# Redesigning a minibinder against a CoA-binding domain-containing protein

The surface this binder covers is made largely of loops, with helices along its edges. Its middle offers a proline, a glycine, a tyrosine and some aliphatic side chains, and lysines stand around the rim. It belongs to a CoA-binding domain-containing protein from Erysipelotrichales, and the sequence here may be just one domain of that protein. Every structure and binding outcome below is computed, with no experiment behind it.

Target: MKSIDILRDFKNFAVLGATIDEEKYGFKIVQRLCEIGKTVYPISPKYEEVNSLKAYKSLLAIERPIDVVVFVINKKFASQYIAEMRELGIGFAWMQPGTYDDNLINDIQSLGITPIKDCVLIVSKEL

Starting binder, 64 residues: QEDDDDDYDKYFSRFMDLLEEAAELGPTVASAITAIANAASDATDEEAYKRLLKLAKRIVEENQ

Predicted complex (target, then binder):
């Protein structure tokens, strides 16, 4: 599946690295996904709310369907969320630029998760 | 824990501006900037980070 197909066809997105700071990409990505009509679950260890949406401490805490997990975090923090994705049966990991290396991509693929290497802010402009 | 979003934005936002610019130049330049951003996320000192950012800026400038 191409990146544009993921954004067009799926509705439920979790965003790792969500923040209340409007100058940061973790905010901009939550905002953009909302603007294009997605159901968005911000994940933050710090904030109770992002972009007027309830924020969650983990993927397991959401208790609703998740189609795509968007990674806006340093790759050194990725493994716990990939394990949660495996447990929940979430099939798509959207990897923002700078969030992965070859080893992480191989780990994601070995768990049956499809990595999408692209930028939400760029791809969403072509919808 | 509180470093995961701050560390990402400190290094990544500078590269995101370049990546958005690089995307208008084509997939080859965008791929190059992505690779440099990945290397910069592993930089162990600030001078290595600055050299990688300088390289990314030069690649974008040379392809405009």
């Amino acid at each position: 599946m191409k990146s544009i197909d993921i954004l067009r066809d799926f509705k439920n997105f979790a965003v790792l690295g969500a923040t209340i700071d409007e100058e940061k990409y973790g905010f901009k990505i939550v905002q953009r996904l909302c603007e294009i009509g997605k159901t968005v679950y911000p994940i933050s260890p710090k904030y109770e709310e992002v972009n007027s949406l309830k924020a969650y401490k983990s993927l397991l805490a959401i208790e609703r369907p998740i189609d795509v997990v968007v990674f806006v975090i340093n790759k050194k923090f990725a493994s716990q969320y990939i394990a949660e994705m495996r447990e929940l049966g979430i099939g798509f990991a959207w990897m923002q630029p700078g969030t992965y290396d070859d080893n992480l991509i191989n780990d994601i693929q070995s768990l049956g998760i499809t990595p999408i290497k692209d930028c939400v802010l760029i791809v969403s402009k072509e919808l | 824990q509180e470093d995961d979003d701050d560390d990402y934005d400190k290094y990544f936002s500078r590269f995101m501006d370049l990546l958005e610019e690089a995307a208008e130049l084509g997939p080859t330049v965008a791929s190059a900037i992505t690779a440099i951003a990945n290397a910069a996320s592993d930089a162990t000192d600030e001078e290595a980070y600055k050299r990688l950012l300088k390289l990314a800026k030069r690649i974008v400038e040379e392809n405009q």

The binder's first helix runs past the target's Lys24, Tyr25, Pro97 and Ile122, while its second meets Pro97, Gly98, Tyr100 and Lys75. Each round makes substitutions in the best design so far, the template, and is judged against it.

## Round 1: T34A

Thr34, on the binder's second helix, rests against the target's Pro97. With T34A, predicted binding is about equivalent to the template's.

Alanine makes no steady contact, so the threonine's touch on the proline seems dispensable, though new contacts elsewhere may compensate. The starting design remains the template.

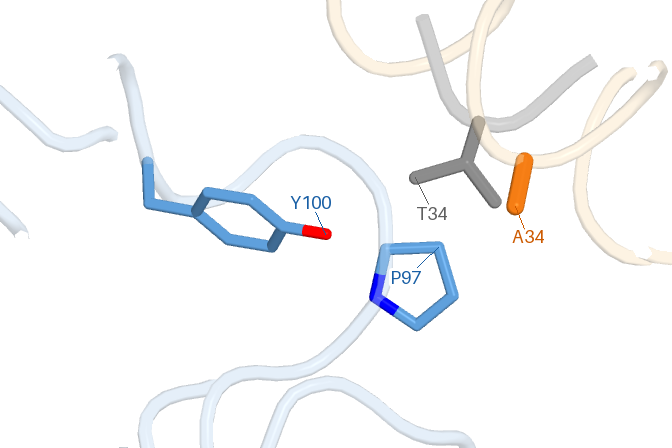
T34A, with the old side chain in gray, the new one in orange, and the target's Pro97 and Tyr100 in blue. In every panel, a dashed line is a polar contact in that particular model; the text follows the consensus of the predictions, so the two can differ.

## Round 2: E2M

Glu2, in the binder's N-terminal loop, lies against the target's Lys46. For E2M, computed binding is essentially unaltered.

Methionine only grazes the target's Pro45 and Phe77. This end of the chain probably contributes little with either residue, and the template stays.

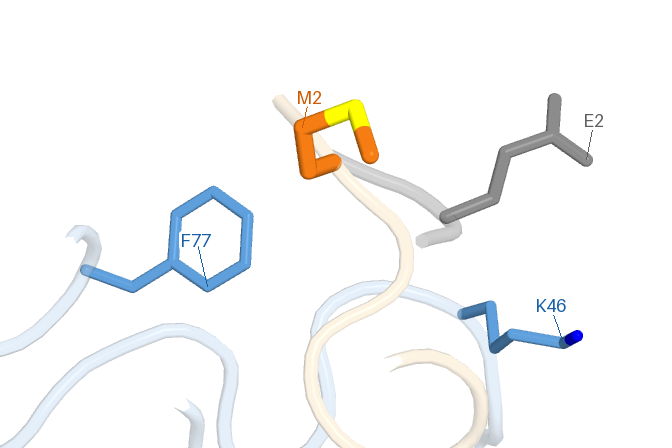
E2M near the target's Lys46 and Phe77.

## Round 3: D9E and M16K

Both positions are on the binder's first helix. Asp9 touches the target's Lys24 and hydrogen-bonds to the backbone of Tyr25, while Met16 sits among the target's Tyr25, Pro97 and Cys119. The predicted effect of the pair is detrimental.

The variant cannot be placed reliably on the target. A lysine charge in that nonpolar setting is a plausible cause, but the longer glutamate could also spoil the backbone hydrogen bond. Neither substitution is kept.

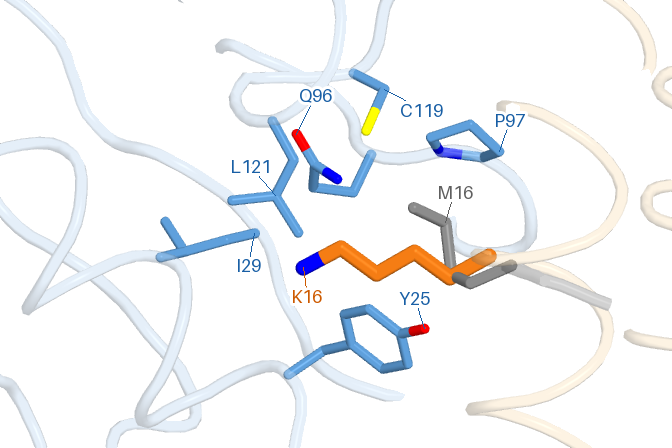
M16K laid onto the earlier design's pose, with the target's Tyr25, Ile29, Gln96, Pro97, Cys119 and Leu121.

## Round 4: L19I and T34I

The binder's Leu19, on the first helix, contacts the target's Pro97 and Ile122, and its Thr34 also meets Pro97. With isoleucine at both positions, predicted binding strength holds about level.

Each isoleucine keeps its predecessor's partners, which suggests that similar branched side chains can do the same job here. The template is unchanged.

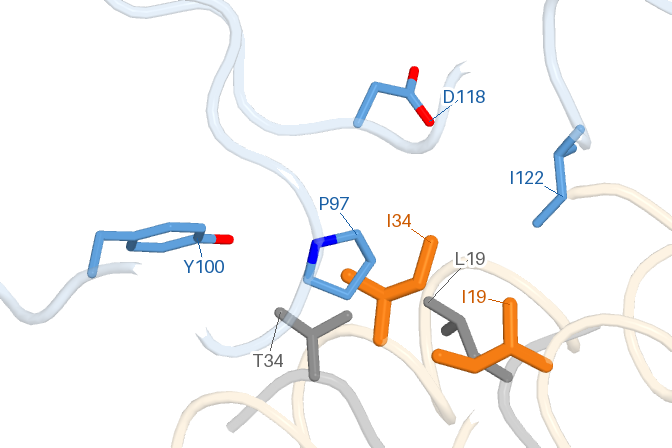
L19I and T34I with the target's Pro97, Tyr100, Asp118 and Ile122.

## Round 5: A37M and R51A

Ala37, on the binder's second helix, just brushes the target's Gly98, and Arg51, on its third, has no lasting target contact. This form of the binder is predicted to grip far more tightly.

Met37 reaches the target's Pro97, while the binder's Thr34 loses touch with it. The binder's Tyr8 now leans on the target's Tyr25, and its Glu20 hydrogen-bonds to the same residue. A flexible, nonpolar side chain covering the proline ring is the likelier explanation, since Ala51 stays off the interface, but neither substitution is tested alone. Both enter the template.

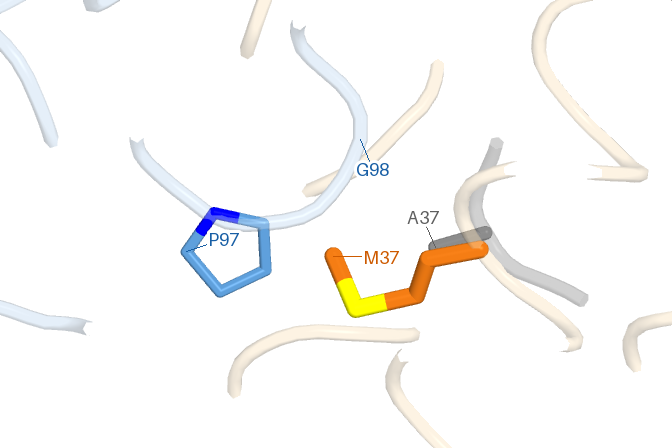
A37M beside the target's Pro97 and Gly98.

## Round 6: M37I and N38W

The binder's Met37 lies on the target's Pro97. Its neighbor Asn38 hydrogen-bonds to the backbone of the target's Gly98 and touches Tyr100. Grafting M37I and N38W onto the template greatly loosens the predicted grip.

No dependable binding pose emerges. Tryptophan may be too bulky to sit against this loop, and isoleucine may lack methionine's reach; either could be responsible. The template keeps Met37 and Asn38.

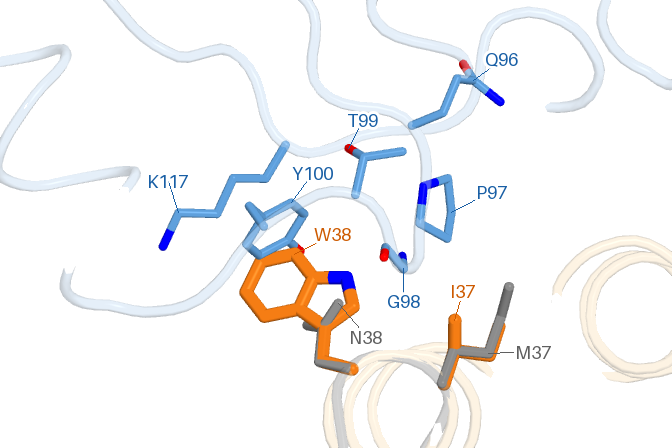
N38W and M37I laid onto the earlier design's pose, with the target's Gln96, Pro97, Gly98, Thr99, Tyr100 and Lys117.

## Round 7: A43Q

Ala43 lies in the loop after the binder's second helix and makes no steady target contact. Against the template, A43Q is predicted to bind worse.

Glutamine does not engage the target either, yet the binder's Met16 leaves the target's Pro97, and its Glu20 and Ser41 lose their hydrogen bonds to the target's Tyr25 and Lys75. The effect seems indirect, and the contacts do not reveal how it arises. Ala43 stays.

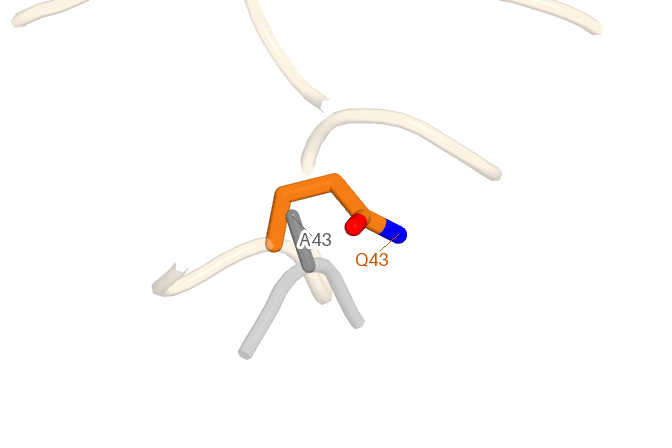
A43Q, with no target residue close enough to be drawn.

## Round 8: E20L

Glu20, on the binder's first helix, hydrogen-bonds to the target's Tyr25. Computed binding for E20L is much tighter.

Leucine nestles among the target's Tyr25, Leu121 and Ile122, a hydrophobic patch that probably suits it much better than a carboxylate. The pose also shifts. The binder's Tyr8 gains contact with the target's Ile73 and Asn74 and a hydrogen bond to the Gly98 backbone, while its Asp6 gives up salt bridges to the target's Lys24 and Lys46. E20L joins the template.

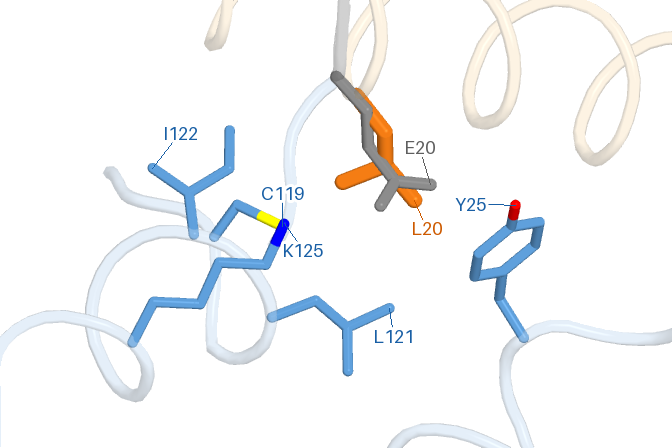
E20L with the target's Tyr25, Cys119, Leu121, Ile122 and Lys125.

## Round 9: S13Q

Ser13, on the binder's first helix, touches the target's Tyr25. The modelled effect of S13Q on binding is favorable.

Glutamine lies along the target's Lys24 and Tyr25 and hydrogen-bonds to the Tyr25 backbone. Its length and amide tip together seem to reach a partner that serine misses. Nearby, the binder's Asp17 settles against Tyr25 and its Leu19 against the target's Cys119. S13Q is carried forward.

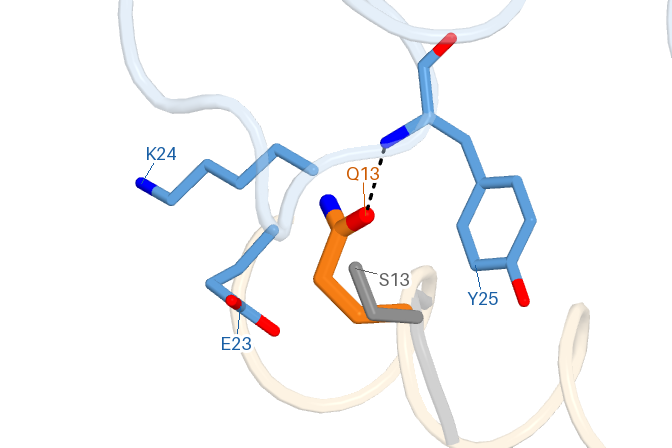
S13Q beside the target's Glu23, Lys24 and Tyr25.

## Round 10: D4E

Asp4, at the start of the binder's first helix, only skims the target's Lys76. For the D4E variant, predicted binding strength persists much as before.

Glutamate does form a salt bridge with Lys76, but ion pairs at an exposed edge often gain little over their interactions with water. The template retains Asp4.

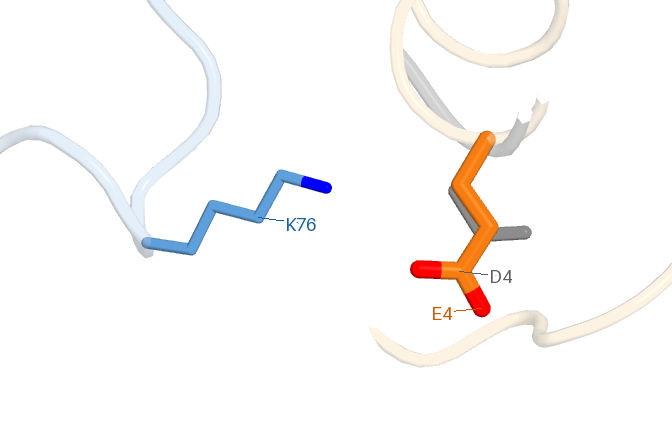
D4E and the target's Lys76.

## Round 11: D7L and S41A

Asp7, on the binder's first helix, has no steady partner in this template. Ser41, on its second, touches and hydrogen-bonds to the target's Lys75. The doubly substituted binder is expected to grip about as tightly.

Leu7 finds no partner, and Ala41 still touches Lys75 without the hydrogen bond. That bond appears dispensable, at least in this combination. Neither substitution is adopted.

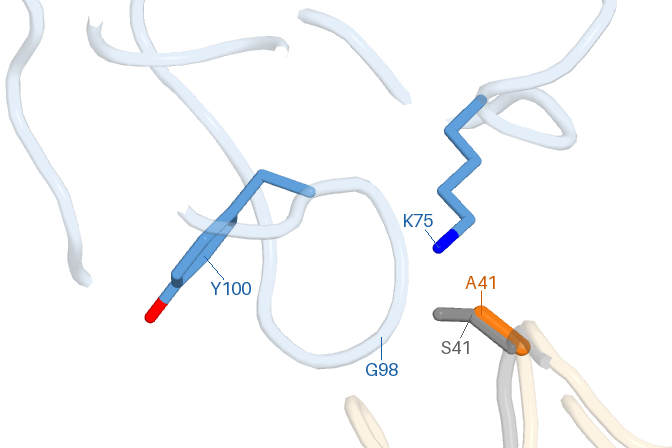
S41A with the target's Lys75, Gly98 and Tyr100.

## Round 12: L55E

Leu55, on the binder's third helix, is off the interface. Introducing L55E leaves the predicted grip about the same.

The glutamate is also out of contact, which probably explains the indifference, although this says little about the binder's own stability. The template stands.

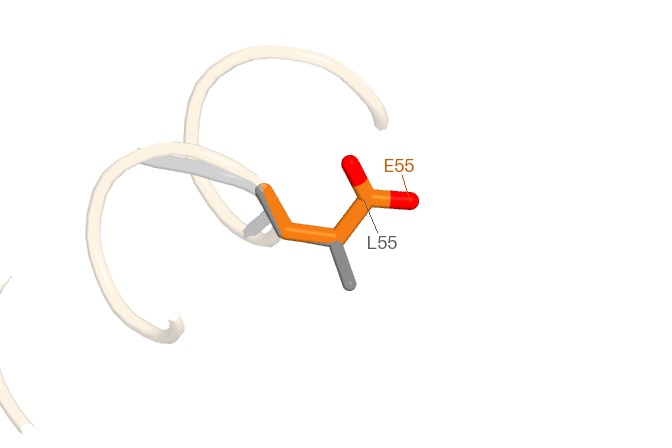
L55E, with no target residue near enough to show.

## Round 13: Q13L

The binder's Gln13 contacts the target's Lys24 and Tyr25 and hydrogen-bonds to the Tyr25 backbone. Compared with the template, Q13L comes out worse in predicted binding.

Leucine keeps only the Tyr25 contact, and the pose moves. The binder's Asp9 loses its salt bridge to the target's Lys24, and its Tyr8 loses the target's Asn74 and Gly98. Since neither serine nor leucine makes glutamine's backbone hydrogen bond, that bond plausibly helps position the helix. Gln13 stays.

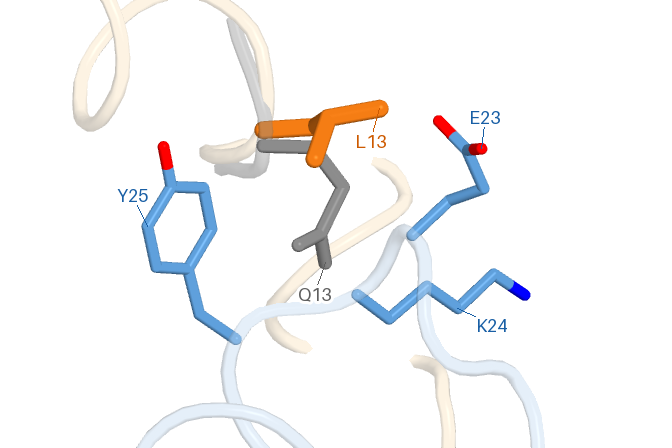
Q13L beside the target's Glu23, Lys24 and Tyr25.

## Round 14: M37F

The binder's Met37 covers the target's Pro97. For M37F, computed binding is weaker.

Phenylalanine touches both Pro97 and Gly98, but on the other helix the binder's Gln13 loses the target's Lys24 and trades its Tyr25 backbone bond for one to the target's Glu23. The rigid ring may reseat the binder where methionine can bend to fit. Met37 is retained.

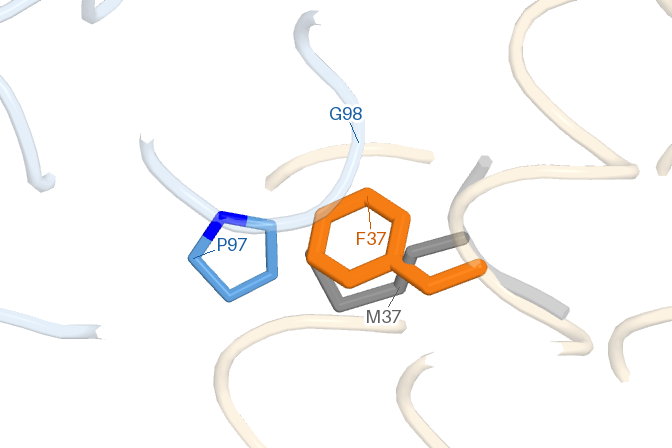
M37F against the target's Pro97 and Gly98.

## Round 15: T28G

Thr28, early in the binder's second helix, has no persistent target contact. The predicted effect of T28G is about neutral.

Glycine makes no contact either, as expected away from the interface. A salt bridge appears between the binder's Glu24 and the target's Lys125 without evident benefit, and the template stays.

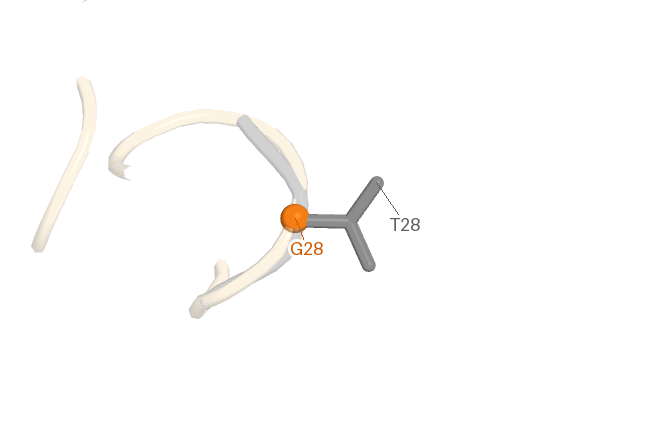
T28G, with no target residue within drawing range.

## Round 16: L19Y and S41H

The binder's Leu19 sits against the target's Pro97, Cys119 and Ile122, and its Ser41 touches and hydrogen-bonds to the target's Lys75. With L19Y and S41H, predicted binding strength shrinks sharply.

Tyr19 keeps Pro97 and Cys119 but loses Ile122. His41 touches the target's Asn74, Lys75 and Gly98 and bonds to the Gly98 backbone, while the binder's Asn38 loses its own bond to that backbone. Either ring may be too large for its site, and the blame cannot be divided. Both are discarded.

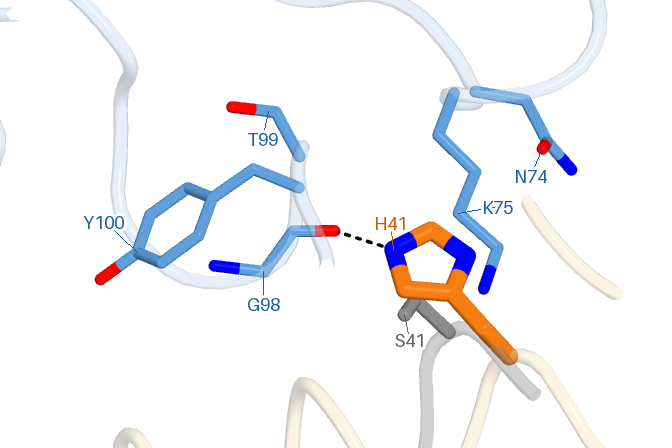
S41H with the target's Asn74, Lys75, Gly98, Thr99 and Tyr100.

## The resulting design

The best design is the template from round 9, carrying S13Q, E20L, A37M and R51A. It is predicted to bind far better than the starting design, and its interface is modelled with confidence.

Final binder: QEDDDDDYDKYFQRFMDLLLEAAELGPTVASAITAIMNAASDATDEEAYKALLKLAKRIVEENQ

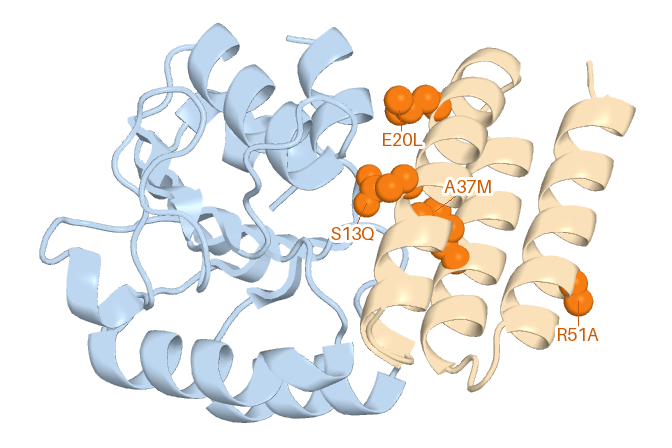
The whole final complex, with the target in pale blue, the binder in pale orange, and side chains that differ from the start as orange spheres.

## What this target wants

The predictions favor nonpolar side chains across the target's Tyr25, Pro97, Cys119, Leu121 and Ile122. On the binder, that means leucine at 20, the clearest single gain, alongside Met16 and leucine or isoleucine at 19. Methionine at 37 does better than phenylalanine, although it arrives together with R51A.

Where the target exposes backbone, the predictions favor a polar side chain that can reach it, above all the binder's Gln13 at the target's Tyr25. The binder's Tyr8 and Asn38 bond similarly to the target's Gly98, and its Asp9 and Asp42 pair with the target's Lys24 and Lys75, though none of these is varied alone. Extra salt bridges at the rim bring no evident gain, and binder positions 2, 4, 7, 28, 34 and 55 tolerate the substitutions tried.

The predictions disfavor charge at binder position 20, leucine at 13, phenylalanine at 37 and, for unclear reasons, glutamine at 43. On the weaker evidence of paired substitutions, they also argue against lysine at 16 and bulky rings at 19, 38 and 41.